# A nanobody against a YybH family protein

The starting design is a nanobody whose CDR1 loop lies along a helix of its target, a YybH family protein from Haloferacales. CDR2 reaches a hydrophobic patch between that helix and neighbouring strands, while CDR3 meets the helix's end.

Target sequence: MTTIDTALQRRLDQVGDVLTSQDAERTGDLYTRDGQLMPPGSDFVRGREAVVDFWYGVVESGVETIDIETVEVEGHGSWAVRVGVATLADADGETLDRVKFIEVWKREDDEWRIHHDIWNSNEPTGQ

Starting nanobody: QVQLVESGGGLVQAGGSLRLSCAASGRTLSGFNMGWFRQAPGKEREIVGAIIPFVGRIYYADSVRGRVTISRDYAQNTVYLQMNSLKPEDTAVYYCAANFRYNPKDPFRPEDADYWGQGTQVTVSS

Backbone model:
Amino acid sequence: MTTIDTALQRRLDQVGDVLTSQDAERTGDLYTRDGQLMPPGSDFVRGREAVVDFWYGVVESGVETIDIETVEVEGHGSWAVRVGVATLADADGETLDRVKFIEVWKREDDEWRIHHDIWNSNEPTGQ
Amino acid sequence: QVQLVESGGGLVQAGGSLRLSCAASGRTLSGFNMGWFRQAPGKEREIVGAIIPFVGRIYYADSVRGRVTISRDYAQNTVYLQMNSLKPEDTAVYYCAANFRYNPKDPFRPEDADYWGQGTQVTVSS
């Protein structure tokens, strides 16, 4: 069994709250300088500034909470991979989406940060 | 602060095509829900279609399904509406909207969007 770094576990536990905080500095610090998102139906979102802008838009468009369940985490040296499921909900508690994801984590400047973040919906395509 | 400016409207014959553009400034819109709405004379504003970036889905109103395509250019911070097979009933002022609330169970409402462009006129002659 792989024992997870305590510092990594703390960062993993923060993700949902940080992403919905609307705090650009905290959100940016969650990602590496060259970090990127791979949202479904679009091209890459590359770099810390673009990643922060993406999450800002998501939250401003009605996402109130992101509840993350870790399925597995595997770490090796300065790298780790988290597989999980996230539930996005609005201010009324209505579920907006459920997704599965992979995060690639990397130590940068002695901090654990997300380097790659990809997800897709568990819900059927609506149209 | 987000500003939206539509362009590309004009007069076109029935059966023709137009591409509308919505240039955004003030903020990158990659994560924002974006939509196109239209308002014909004497009618209420209605949805044409919407992009929901987190979910990766594009919704089209039934009245235009199969005839329009919404796309984005992230580098130019611009959203497009390609309209084909235009009909006289497509005559309207077309508006770009951003930062509207998404609910997969309810239709979008014009009053829910925080940012609206000034609109661009599309006139389809018979």

Every structure and every effect on binding described here is computed, not measured. Numbering runs sequentially along each chain, without an antibody scheme.

In CDR1, Arg27 forms a salt bridge with target Asp53, Gly31 makes a backbone hydrogen bond with target Val58, and Phe32 rests on target Tyr56 and Gly57. The binder's Phe54 sits among target Trp55, Val58, Leu88, Val99 and Trp119. Each variant is built on, and compared with, the best design so far, which we call the working design.

## The helix face and the hydrophobic patch

We begin with S30I, and predicted affinity improves over the starting design. In CDR1, Ser30 only grazes the helix, whereas isoleucine settles against target Val45, Asp53 and Phe54. Covering this largely nonpolar surface probably outweighs the loss of binder Arg57's hydrogen bond to target Glu123 and of binder Tyr74's contact with target Ser42. We keep S30I.

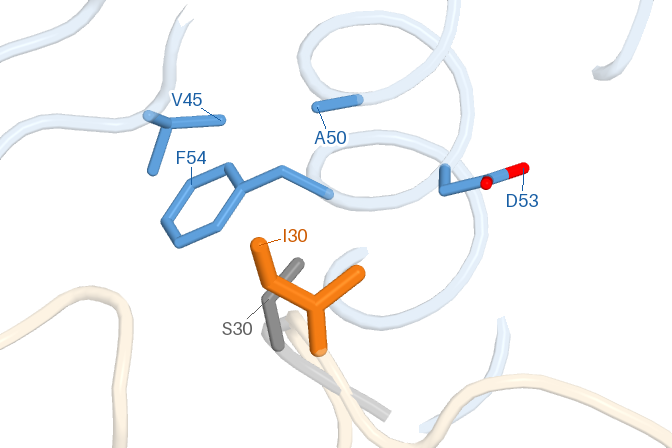
S30I beside target Val45, Ala50, Asp53 and Phe54, with the old side chain gray, the new one orange and target residues blue. Each close-up shows one of several predicted models, with close polar atoms joined by dashes; only those that persist from model to model count as bonds in the text.

Versus the working design, T28A/F54M/V55T is predicted to bind better. Binder Ala28 still touches target Asp53, and Thr55 still touches target Asp97, now offering a polar group near that acid. Binder Met54 gives up target Val99 but retains the rest of the patch and the backbone hydrogen bond to target Trp119. Flexible methionine may fit more comfortably, but we cannot credit any substitution alone. All three carry forward.

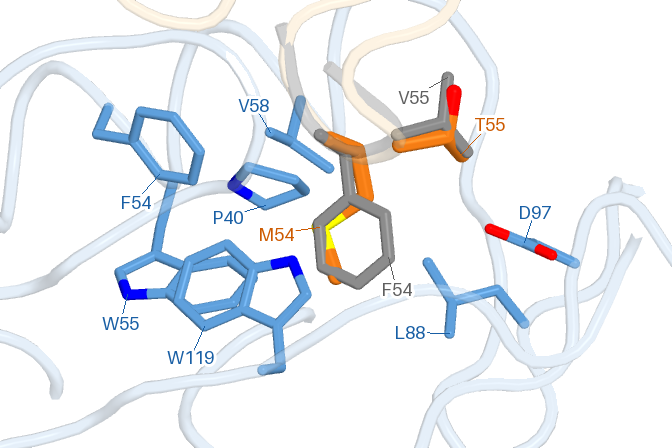
F54M/V55T with target Pro40, Phe54, Trp55, Val58, Leu88, Asp97 and Trp119.

## Along the helix to its end

For G56R/F100I/R101H, predicted binding is far lower. Binder Arg56 reaches target Pro40 and Gly41, Ile100 stays peripheral, and His101 hydrogen-bonds to the backbone of target Glu60. The binder's framework Arg72 loses its bond to target Gly41, but with several contacts gained, the size of the drop is unexplained.

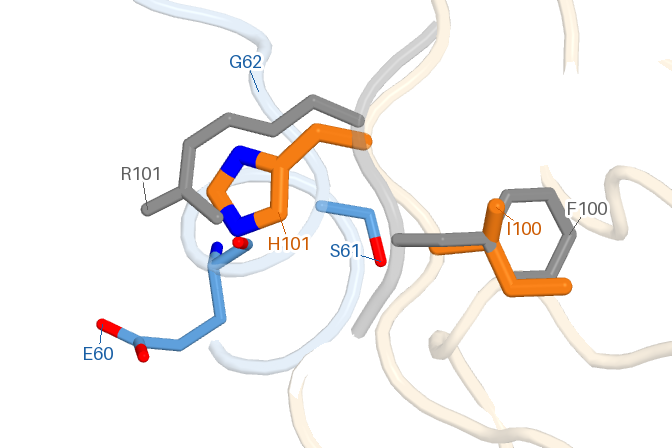
F100I/R101H near target Glu60, Ser61 and Gly62.

With N33G, the affinity prediction shows a steep decline from the working design. This CDR1 position keeps its backbone hydrogen bond to target Ser61 but no longer packs against it. Binder Ala28 and Phe32 also lose touch with target Asp53 and Tyr56, respectively. Despite new contacts in CDR2, glycine may leave CDR1 too loosely supported.

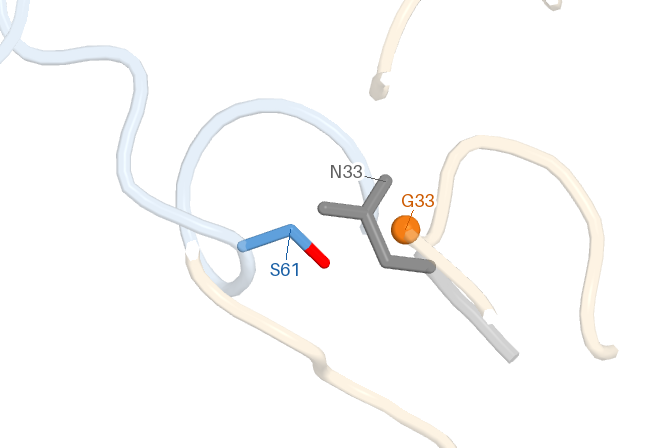
N33G beside target Ser61.

Against the working design, G31P/Y102N/P104E is expected to bind far worse. No reliable placement emerges, so we have only the old contacts to consult. In CDR3, Tyr102 and Pro104 merely brush the target, while CDR1's Gly31 bonds to target Val58. Proline restricts the backbone and lacks an amide hydrogen, making it a plausible but unproven culprit.

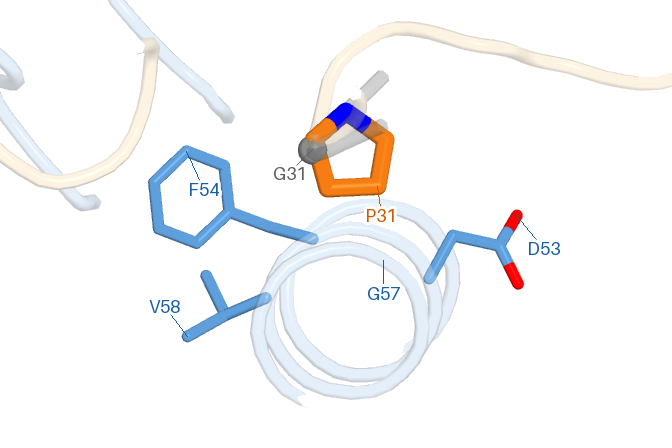
G31P with target Asp53, Phe54, Gly57 and Val58.

For N33S/N99Y/R101L, modelled binding is much lower. Before the change, binder Asn33 holds target Ser61, Asn99 bonds to the backbone of target Glu60 and Ser61, and Arg101 skims the same area. Altering them together may disrupt the fit around the helix's end, but the new arrangement is too uncertain to read.

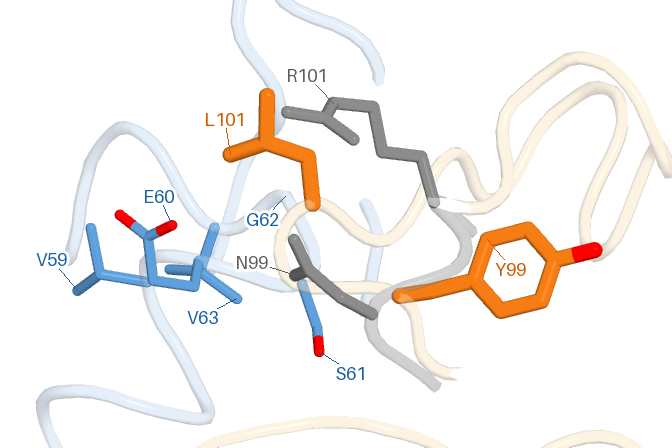
N99Y/R101L laid onto the earlier design's pose, with target Val59, Glu60, Ser61, Gly62 and Val63.

## Nonpolar contacts on and beside the helix

I30M/M54N/Y102M brings a large decline in predicted affinity. Again there is no trustworthy pose. Binder Ile30 and Met54 both cover nonpolar surface in the working design, while Tyr102 is marginal. Short, polar asparagine seems ill suited to the patch around target Trp55 and Leu88, although its effect is not isolated.

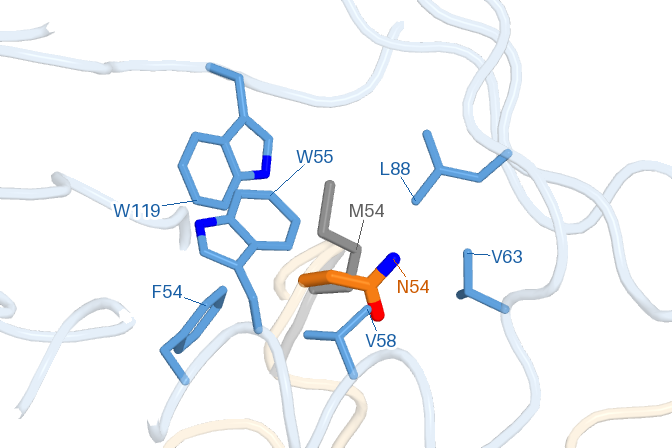
M54N among target Phe54, Trp55, Val58, Val63, Leu88 and Trp119.

Compared with the working design, I30Q/G31V/F32R is predicted to bind far worse. Binder Gln30 loses isoleucine's close packing, Val31 meets target Phe54 but lacks the backbone bond to target Val58, and Arg32 trades aromatic packing for a salt bridge with target Glu60. Binder Asn33 also lets go of target Ser61. A new charge pair apparently cannot replace a well-seated CDR1.

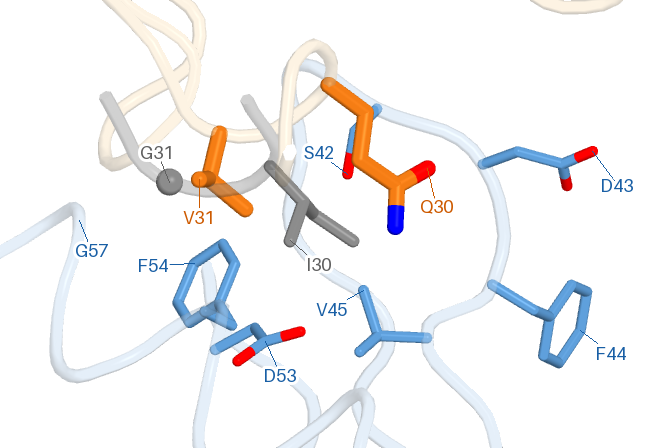
I30Q/G31V with target Ser42, Asp43, Phe44, Val45, Asp53, Phe54 and Gly57.

## The acidic residues of the helix

For N99G, predicted binding is higher. In CDR3, Asn99's hydrogen bonds to the backbone of target Glu60 and Ser61 disappear. Binder Tyr115 now bonds to that glutamate, although binder Asp114 also brings its negative charge close. Removing the side chain may let CDR3 settle more favorably, so lost hydrogen bonds need not mean a poorer design. N99G joins the working design.

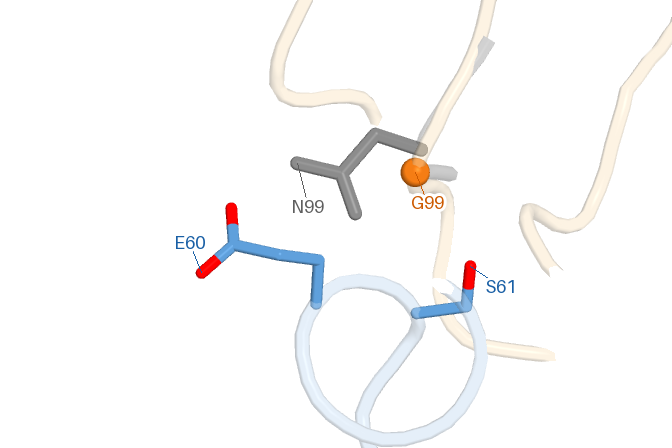
N99G beside target Glu60 and Ser61.

With A28G, computed affinity declines. Binder Ala28 rests its methyl group on target Asp53, which glycine hardly reaches. Lost packing and a floppier CDR1 could both contribute, and alanine stays.

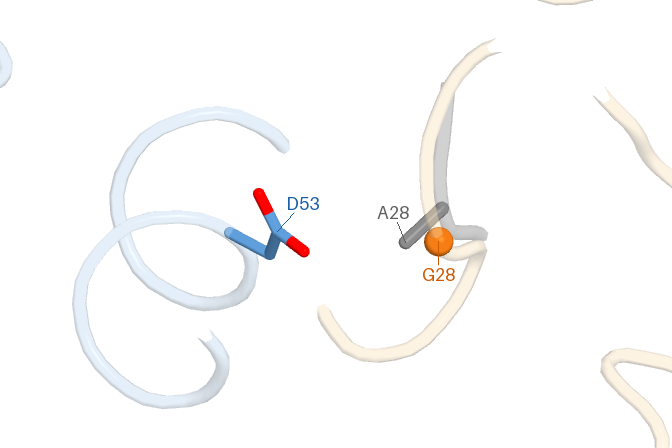
A28G beside target Asp53.

## The patch and the target's tail

Versus the working design, M54I is predicted to bind about equally well. Isoleucine preserves methionine's contacts, including the backbone bond to target Trp119, and adds target Phe54. The patch seems to accept either of these similarly sized hydrophobic side chains. We retain methionine.

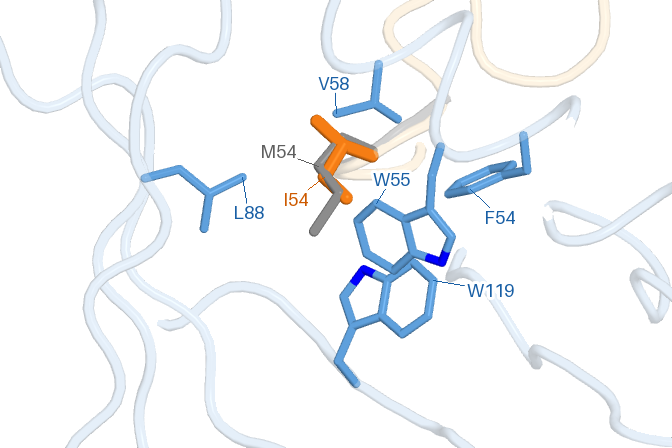
M54I among target Phe54, Trp55, Val58, Leu88 and Trp119.

For R57N, modelled binding holds roughly steady. In the working design, binder Arg57 again bonds to the backbone of target Glu123. Asparagine instead touches target Thr125 and bonds to the backbone of target Gly126, apparently an even exchange. It is not carried forward.

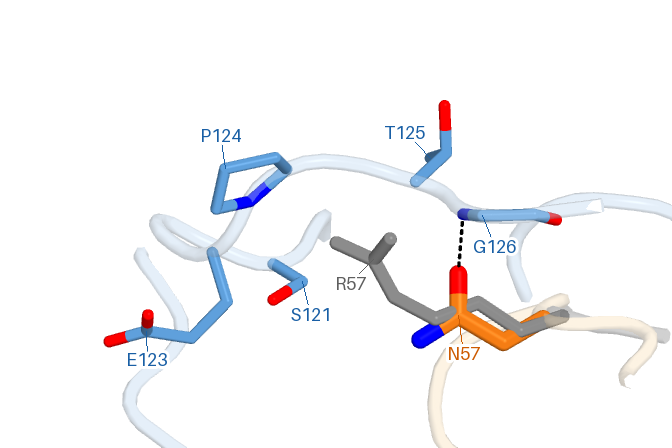
R57N with target Ser121, Glu123, Pro124, Thr125 and Gly126.

## From the helix's end to the tail

D114G produces no real departure in predicted affinity. It removes the CDR3 charge near target Glu60, and glycine makes no lasting contact. That repulsion may be weak, or its relief offset by added flexibility. Aspartate remains.

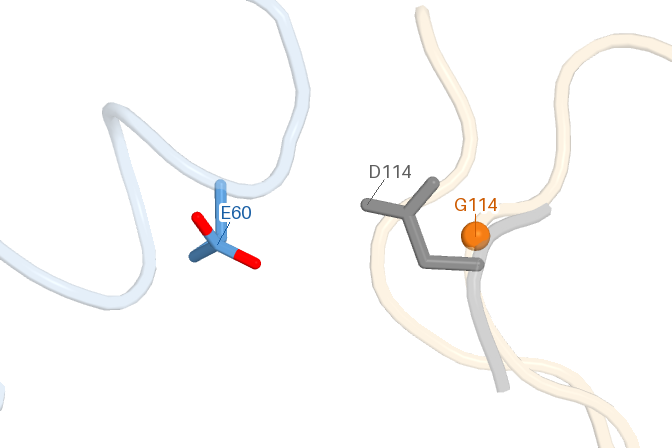
D114G near target Glu60.

Relative to the working design, N33S alone is expected to bind worse. Serine keeps the backbone hydrogen bond to target Ser61 and adds a side-chain bond, but loses asparagine's packing. Together with the glycine result, this suggests that filling the space matters, so we keep asparagine.

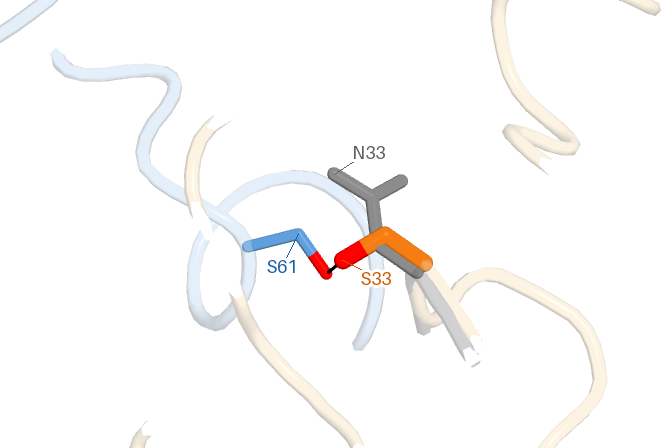
N33S beside target Ser61.

For F32I/R57D/P104V, predicted binding is lower. Binder Ile32 no longer reaches target Tyr56, Asp57 engages the tail much as asparagine does, and Val104 remains peripheral. Elsewhere, binder Arg27 gains a salt bridge with target Glu60, while binder Ala28 and Arg72 lose their contacts. The missing aromatic ring is a reasonable suspect, but we cannot separate the substitutions.

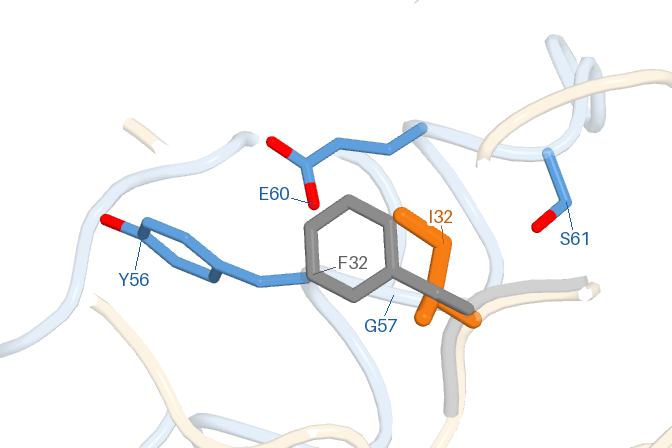
F32I with target Tyr56, Gly57, Glu60 and Ser61.

With R57H, computed affinity is essentially unchanged. Histidine leans on target Thr125 in place of arginine's bond to target Glu123, again suggesting a tolerant position. Arginine stays.

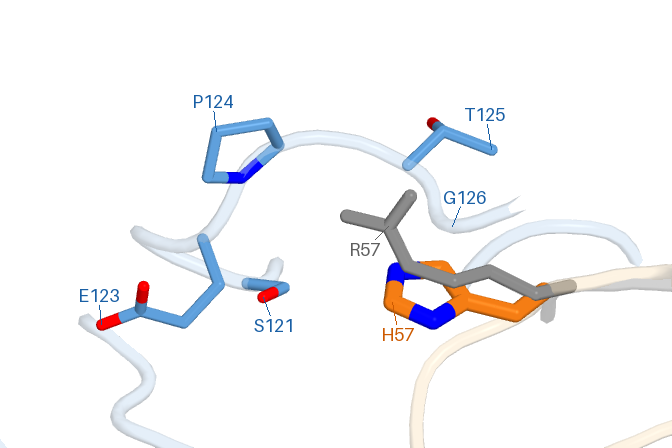
R57H with target Ser121, Glu123, Pro124, Thr125 and Gly126.

## The whole interface

The best design overall carries T28A/S30I/F54M/V55T/N99G and is predicted to bind far better than the start. Its interface is modelled with confidence and includes a salt bridge from binder Arg101 to target Asp90.

Final nanobody: QVQLVESGGGLVQAGGSLRLSCAASGRALIGFNMGWFRQAPGKEREIVGAIIPMTGRIYYADSVRGRVTISRDYAQNTVYLQMNSLKPEDTAVYYCAAGFRYNPKDPFRPEDADYWGQGTQVTVSS

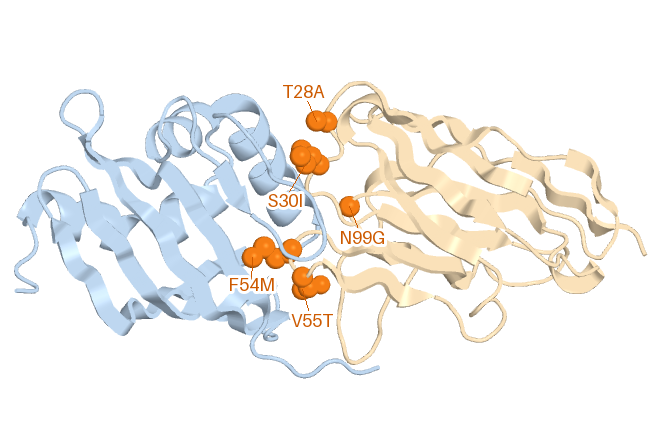
The final complex, with the target pale blue, the binder pale orange and side chains that differ from the start as orange spheres.

So what does this target want? The predictions favor hydrophobic side chains at two binder positions: isoleucine at 30, against target Val45 and Phe54, and methionine or isoleucine at 54, in the patch around target Trp55 and Trp119. Along the helix, they favor a CDR1 that keeps Ala28 and Asn33 for packing and, judging only from combined substitutions, Gly31 for its backbone bond and Phe32 for its ring. In CDR3, they prefer glycine to asparagine at 99, with binder Tyr115 reaching target Glu60.

Binder position 57 accepts arginine, asparagine or histidine, and position 114 accepts aspartate or glycine. The predictions argue against shrinking binder Ala28 or Asn33 and, less directly, against polar side chains at 30 or 54 and anything that lifts CDR1 off the helix.